Q: What surface of the target does the binder cover? The target is a quercetin dioxygenase-like cupin family protein from Bacteroidota, and the binder is a nanobody.

The target sequence is: MKQSKEFLLHKEIAVETVGNGVTRQIFGYNSQILLAKITFEKGSIGDVHQHPHVQTSYIESGKFEVMINNSKQILEKGDGFFVPGDTDHGVVCLEAGVIIDTFTPAREDFLK

The starting binder is: EVQLVESGGGLVQAGGSLRLSCVASGIGARMKALAWYRQPPGNERDWVATIFGTSTYYADSVKGRFTVSRDNAKNTLYLQMNSLEPEDTATYYCWDYDNAIWGQGTLVTVSS

Folding the sequences together gives this model.
Amino acid sequence: MKQSKEFLLHKEIAVETVGNGVTRQIFGYNSQILLAKITFEKGSIGDVHQHPHVQTSYIESGKFEVMINNSKQILEKGDGFFVPGDTDHGVVCLEAGVIIDTFTPAREDFLK
Amino acid sequence: EVQLVESGGGLVQAGGSLRLSCVASGIGARMKALAWYRQPPGNERDWVATIFGTSTYYADSVKGRFTVSRDNAKNTLYLQMNSLEPEDTATYYCWDYDNAIWGQGTLVTVSS
């Protein structure tokens, strides 16, 4: 697996459509870690059954209901959440916004 | 392959009610995460309501007037629309988040 540049300017990073009202930009990465910026429109869902990667996420803007296993919480700008490996989780976008996701190891499926 | 078919649209006077149905069929129809969107004439599709697991979510413009529900035995998503206004005139679509598929739409026209 390759690694990213050291400096990543958002205007130079490709925006990939990954769902209805959901886009993704891949920022810094190597084999050990990957950071992605996920942009959501109101009403969109980031529905992920589970993945082996450990994930930590930060709400940059907007409002989301986040489900982790059987627990749920409404999170907004400044809040975060943590997903252990192989744990069911999903998000519903209540107000348009951005979530910053970081994964370890890197989500190789995002890199083709 | 999953298919979604909406029905129940029609012409109704302001203040009236309609119930829309969206029948899901085919292998992979899970009924876990579904939504209603609407496209007013000459405009983009707007989110209306989402059902995700046991939770329901609504756009501000329809809260208190519209109710989304589901009947898993019939693989059917419903939208009960009350106190209809001319601004609710649109083609209504159902969306399956898991399968990334739209229905063909059903037209609702609200006249004064």

A: It covers a patch of strands and neighbouring loops. The binder's CDR2 lies over target I45, M67, V92 and L94, with hydrogen bonds to E65 and K72. CDR3 meets the target strand from G43 to I45, and framework residues reach target N20 and K42. Numbering runs sequentially along each chain, without an antibody scheme. Every structure and binding outcome here is computed, not measured.

Q: The first candidate combines T50S, F52R, S55R and Y97V. In CDR2, T50 grazes target G43 and I45, F52 rests on I45, M67 and V92, and S55 hydrogen-bonds to K72. In CDR3, Y97 lies along target S44 and I45 and bonds to the G43 backbone. Should it bind worse than the start?

A: Yes, far worse, by prediction, and no reliable pose emerges. Arginines on a hydrophobic patch and beside a lysine are plausible liabilities, but the mutations cannot be separated. The start remains the current lead.

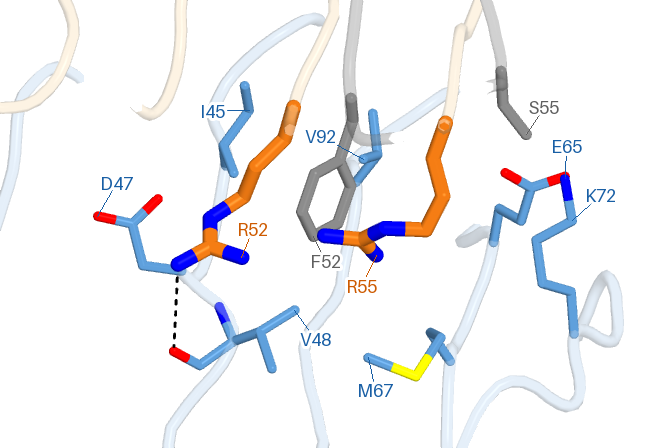
F52R and S55R near target I45, M67, K72 and V92, with old side chains gray, new ones orange and target residues blue. Here and below, any dashes link polar atoms that lie close in one sampled model; the text goes by what most predictions agree on, which may be fewer bonds.

Q: Y57 in CDR2 hydrogen-bonds to target E65 and lies against V92 and L94, while D98 in CDR3 has no steady contact. True or false: Y57F with D98S strengthens binding.

A: False; predicted binding is essentially unchanged, and the lead stays. F57 lacks the bonding hydroxyl but packs against target E65, M67 and V92, and S98 remains free. Binder D46 gains a salt bridge to target K42, while bonds to N20 and K72 disappear, so gains and losses may cancel.

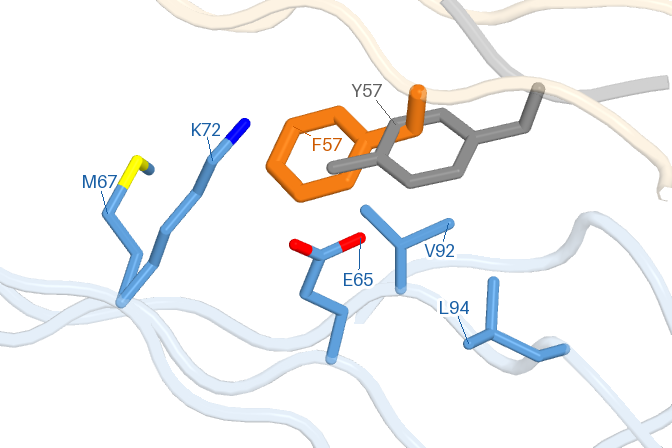
Y57F beside target E65, M67, V92 and L94.

Q: Does Y97L alone, replacing the tyrosine along target G43 to I45, reduce affinity?

A: Yes, predicted affinity falls sharply, with no dependable pose. Leucine cannot make tyrosine's side-chain hydrogen bond, and its branched shape may fit this strand poorly.

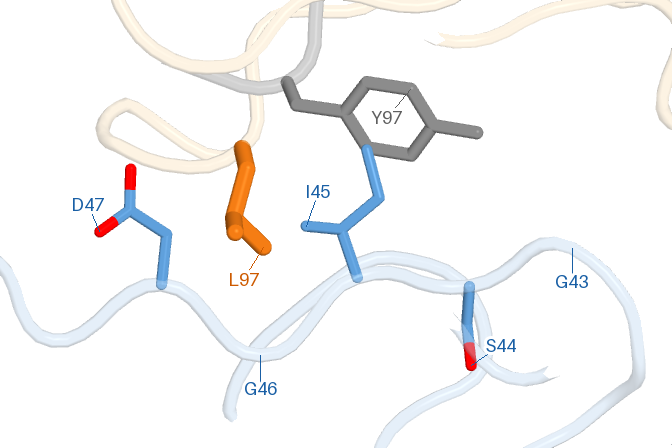
Y97L beside target G43, S44 and I45.

Q: Rate T50I with Y57K. The threonine brushes target G43 and I45, and the tyrosine contacts E65, V92 and L94.

A: Very harmful, most likely: the prediction finds no convincing complex. Lysine might seem a partner for target E65, but it gives up the ring covering V92 and L94, and isoleucine may crowd position 50. Either could be responsible.

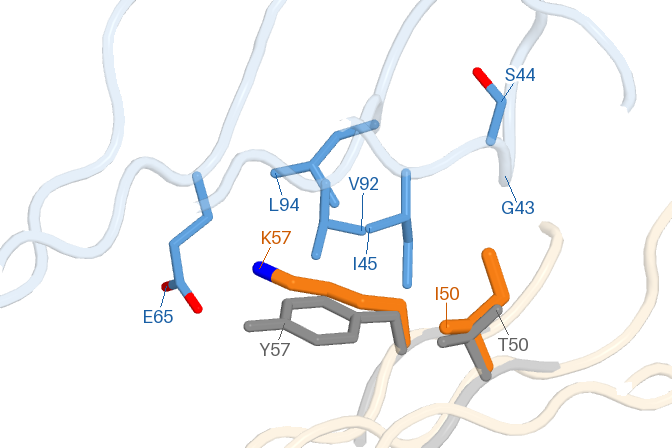
Y57K and T50I, laid onto the earlier design's pose, with target G43, I45, E65, V92 and L94.

Q: S55G removes the hydroxyl bonded to target K72, and Y97S removes the ring along S44 and I45. Should this pair bind worse than the current lead?

A: No, it is predicted to bind about the same, and the lead stays. G55 hardly reaches target K72, but binder T54 takes over that bond. S97 touches target I45 and hydrogen-bonds to D47, while binder A33 meets I45 and T50 bonds to the G43 backbone. The tyrosine appears replaceable when other polar contacts compensate.

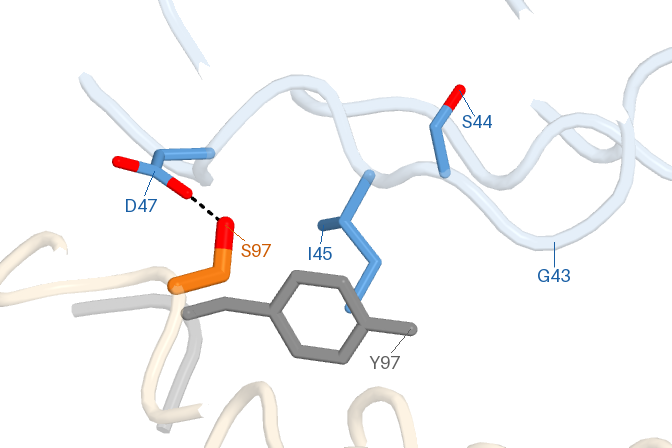
Y97S with target G43, S44, I45 and D47.

Q: True or false: K32N, L34N, Y97R and D98Y together strengthen binding. K32 and L34 in CDR1 have no steady target contact, nor does D98, while Y97 holds the G43 to I45 strand.

A: False; predicted binding gets much weaker, and the binder finds no settled position. Y97R is a suspect because it replaces the only established contact among them, but nothing isolates it.

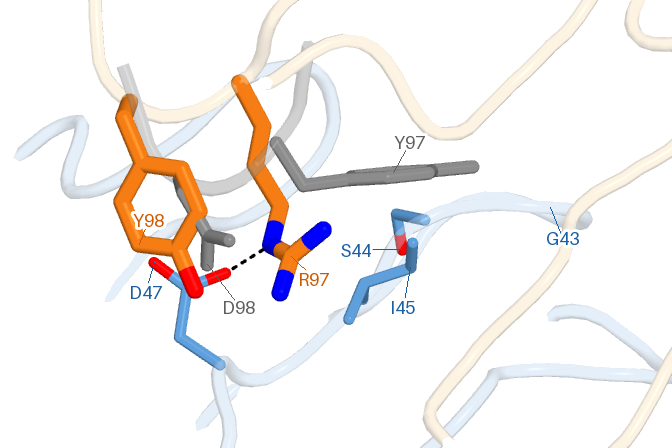
Y97R and D98Y near target G43, S44, I45 and D47.

Q: Does F52R with Y97E reduce affinity? F52 covers target I45, M67 and V92, and Y97 touches I45 too.

A: Yes, computed affinity drops steeply, leaving no trustworthy pose. Both mutations bring a charge to target I45, and burying charges against hydrophobic side chains is usually costly.

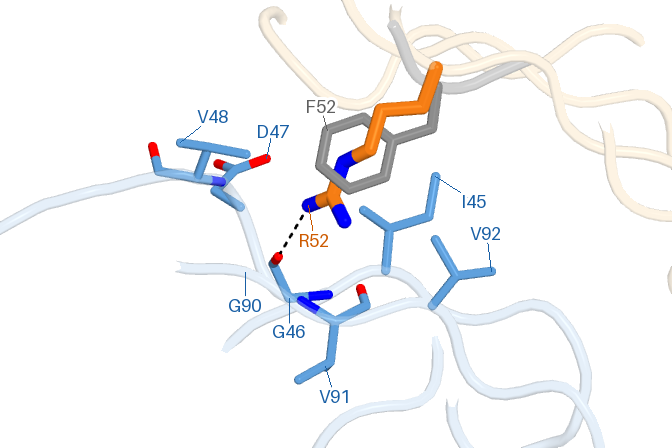
F52R near target I45, V48 and V92.

Q: Rate G53R, at a CDR2 glycine with no steady target contact.

A: Beneficial, most likely, according to the prediction. R53 forms a salt bridge with D88 in a target loop. The long side chain apparently reaches a new partner without sacrificing an existing contact. This candidate becomes the current lead.

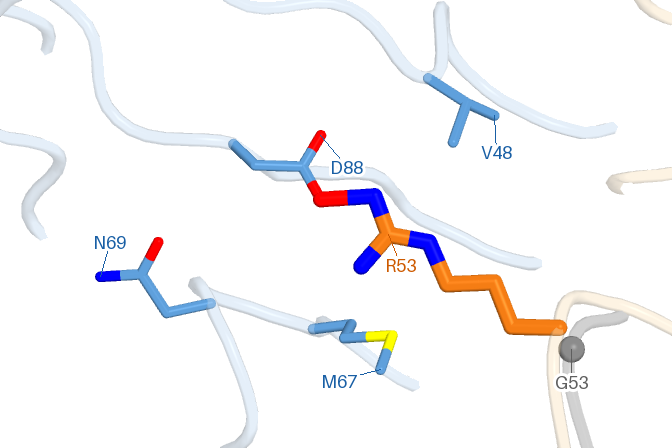
G53R with target V48, N69 and D88.

Q: On that lead, S55W and Y57G replace the serine bonded to target K72 and the tyrosine on E65, V92 and L94. Should the candidate bind worse?

A: Yes, it is predicted to be worse. W55 spreads over target E65, M67, K72 and V92, while G57 scarcely touches E65. Binder W47 also picks up V92 and L94, but the extra packing apparently cannot replace the tyrosine and the hydrogen bonds to E65 and K72.

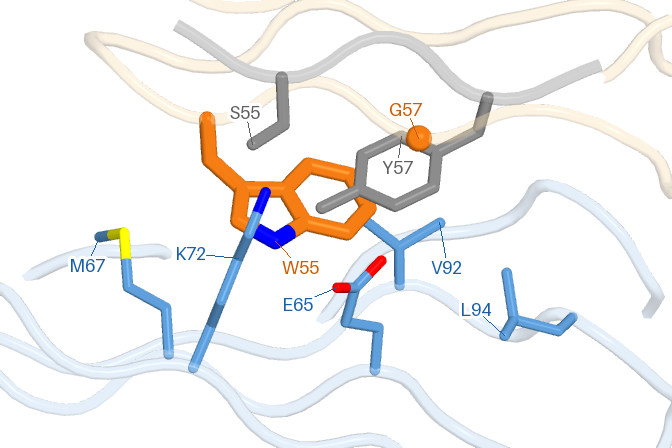
S55W and Y57G with target E65, M67, K72, V92 and L94.

Q: True or false: F52S, Y57Q, Y97L and D98H strengthen binding. F52 now touches target V48 as well as I45, M67 and V92. Y57 holds E65, V92 and L94, Y97 holds G43 to I45, and D98 is free.

A: False; binding is expected to be far weaker, with no credible pose. The aromatic cover of the hydrophobic patch is stripped away, and Y97L is damaging even alone in the starting binder. That leaves little to infer about D98H.

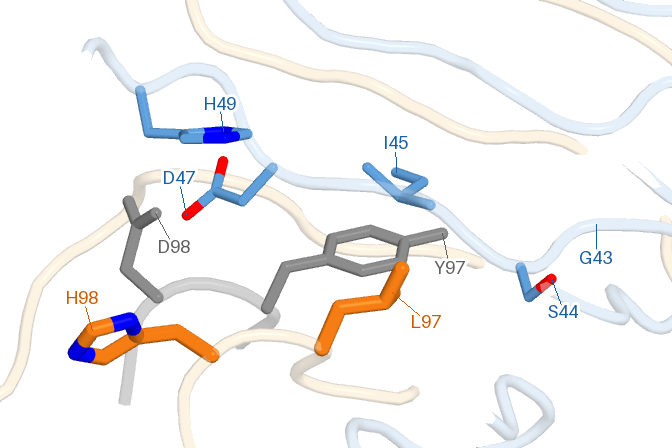
Y97L and D98H near target G43, I45, D47 and H49.

Q: T50 only brushes target G43. Does T50H reduce affinity?

A: Yes, greatly, in the prediction, and no clear pose remains. So light a contact does not explain the loss by itself. The position may lie too close to the target to accommodate a ring.

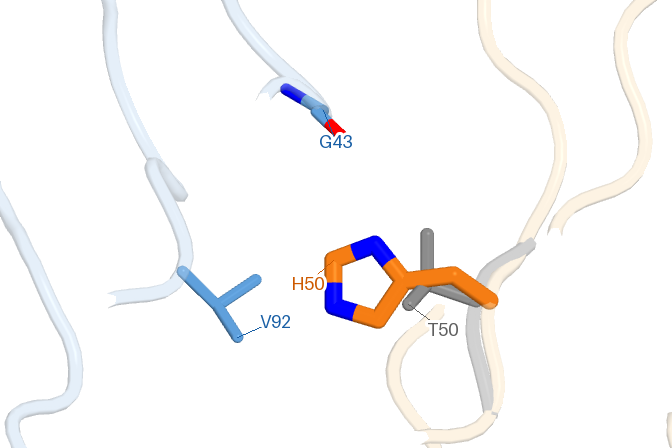
T50H, laid onto the earlier design's pose, with target G43 and V92.

Q: Rate Y57K by itself, again replacing the ring on target E65, V92 and L94.

A: Harmful, most likely. The modelled binder adopts a different pose, in which K57 just grazes target D109 instead of pairing with E65. The ring probably helps hold the original orientation.

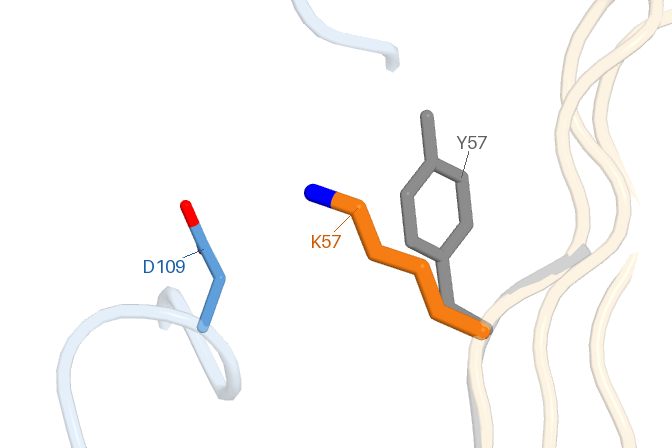
Y57K with target D109, the old binder laid onto the new pose.

Q: Y57R puts arginine in place of that same tyrosine. Should it bind worse than the current lead?

A: Yes, the prediction is worse. The pose changes again, with R57 lying against target D109. Since phenylalanine is tolerated alongside D98S, this position seems to value ring packing more than a charge complementary to E65.

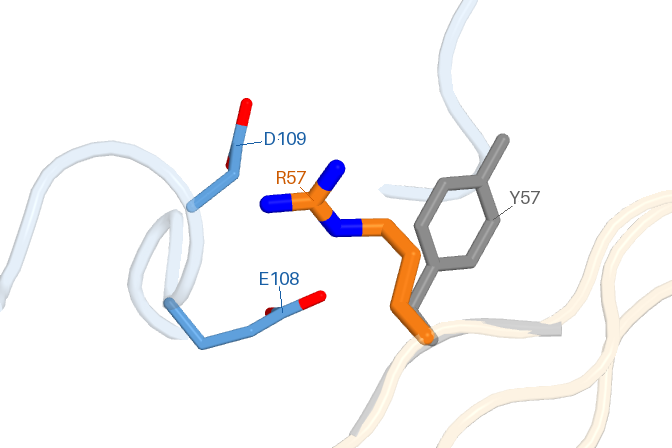
Y57R with target E108 and D109, the old binder laid onto the new pose.

Q: True or false: F52V with D98N strengthens binding. F52 covers target I45, V48, M67 and V92, and D98 has no steady partner.

A: False; predicted binding gets weaker. N98 gains a hydrogen bond to target D47, but V52 retains only a faint contact with V92. Valine is probably too short to fill the patch.

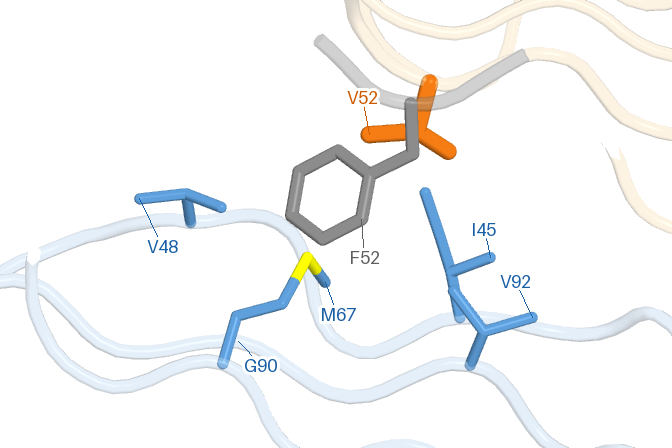
F52V with target I45, V48, M67 and V92.

Q: Does K32N with Y97N reduce affinity? K32 skims target V48 in this lead, and Y97 lies along G43 to I45.

A: No, predicted affinity increases, and this becomes the current lead. N32 hydrogen-bonds to target D47, and N97 stays against I45. Binder A33 and T50 also settle onto I45, and F52 reaches target G90. A small polar residue at 97 may let its neighbours approach, as with serine, although the credit belongs to the pair.

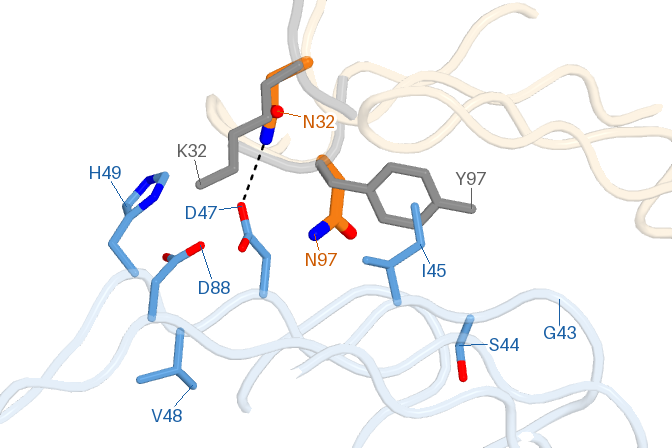
Y97N and K32N with target I45, D47 and V48.

Q: Rate F52L. The phenylalanine now contacts target I45, D47, M67, G90 and V92.

A: Neutral, most likely, so the lead stays. In the model, L52 sits against target I45, V48, M67 and V92. This suggests that sufficient hydrophobic reach matters here more than aromaticity.

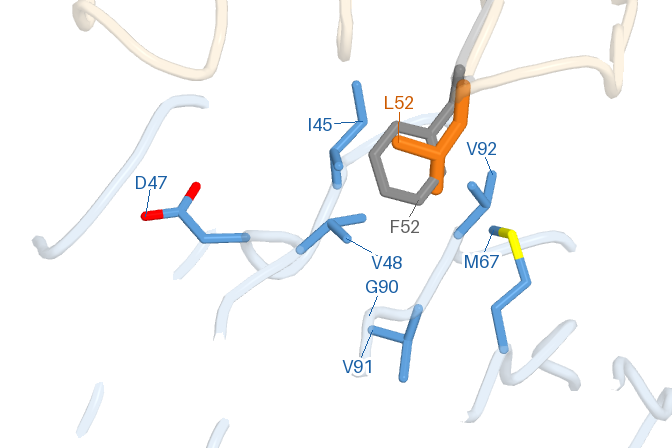
F52L with target I45, V48, M67 and V92.

Q: Consider N32S, A33G, Y57L and W95Y. N32 bonds to target D47, A33 touches I45, Y57 holds E65, V92 and L94, and W95 in CDR3 rests on N20. Should this bind worse than the current lead?

A: Yes, it is expected to bind worse. Y95 keeps target N20 and L57 keeps V92 and L94, but S32 loses D47, L57 loses E65, and G33 hardly meets I45. The missing hydrogen bonds are a plausible cause, though no mutation is isolated.

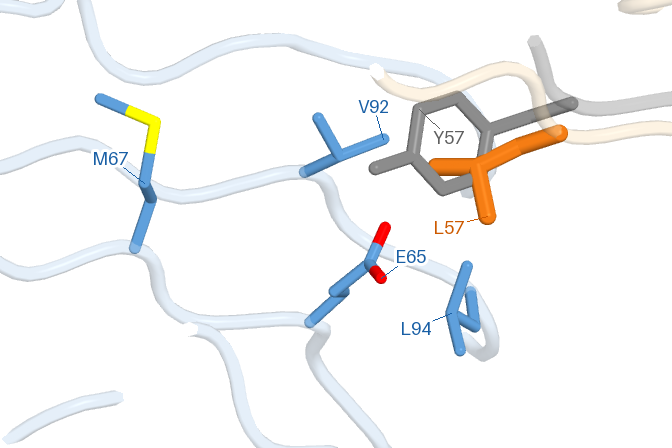
Y57L with target E65, V92 and L94.

Q: True or false: A33G, L34N, F52L and D98H strengthen binding. A33 touches target I45, L34 has no steady contact, F52 covers the patch around I45, M67 and V92, and D98 now sits near the like-charged target D47.

A: True, predicted binding improves greatly, making this the current lead. G33 and H98 both make backbone hydrogen bonds to target D47, while N34 only brushes I45. L52 contacts I45, V48, M67 and G90 to V92. Binder N32 now bonds to the V48 backbone, and T50 reaches V92. Removing the charge repulsion and a methyl group may let the loops close around D47. F52L alone is neutral, so the gain probably needs the other mutations, whose shares are unknown.

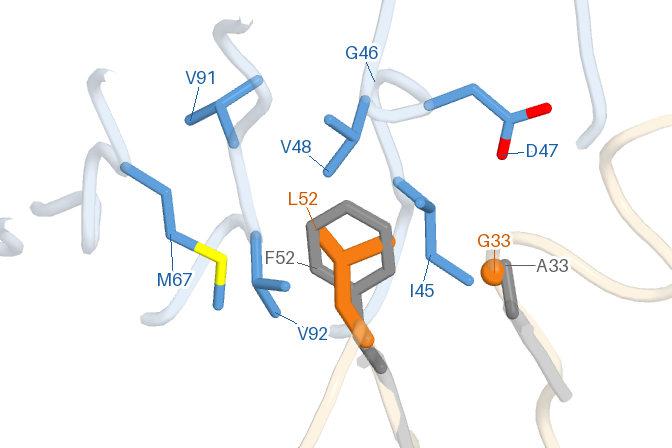
F52L and A33G with target I45, D47, V48, M67 and V92.

Q: Which design is best overall?

A: That last candidate, carrying K32N, A33G, L34N, F52L, G53R, Y97N and D98H. It is predicted to bind far better than the start, with a confidently modelled interface.

Its sequence is: EVQLVESGGGLVQAGGSLRLSCVASGIGARMNGNAWYRQPPGNERDWVATILRTSTYYADSVKGRFTVSRDNAKNTLYLQMNSLEPEDTATYYCWDNHNAIWGQGTLVTVSS

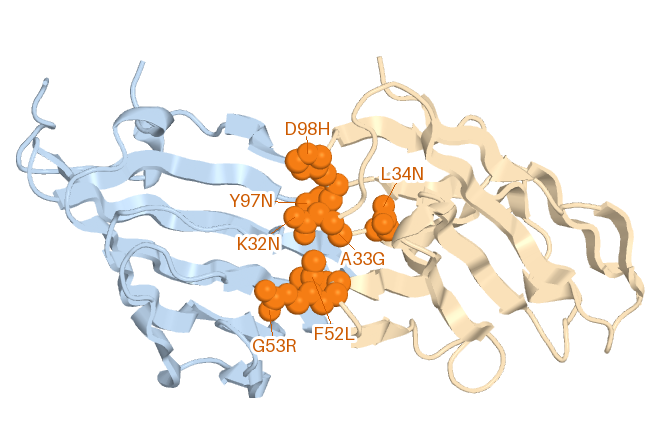
The final complex, with the target pale blue, the binder pale orange and side chains that differ from the start as orange spheres.

Q: What does this target want from a binder?

A: The predictions favor leucine or phenylalanine at binder position 52, filling the patch formed by target I45, V48, M67 and V92. They favor a ring at 57, with tyrosine covering V92 and L94 while bonding to E65, and arginine at 53 to pair with D88. Around target D47 they favor compact or polar residues, as in the combination of N32, G33, N97 and H98. Binder T50 fits by target G43, S55 bonds to K72, and Y37, W47, W95 and W102 maintain the contacts around N20 and K42.

The predictions disfavor bulk at 50, positive charge at 57 and leucine at 97. On the less direct evidence of combined mutations, they also argue against short or charged side chains at 52, charge at 97, and an acid at 98 once the loop lies close to target D47.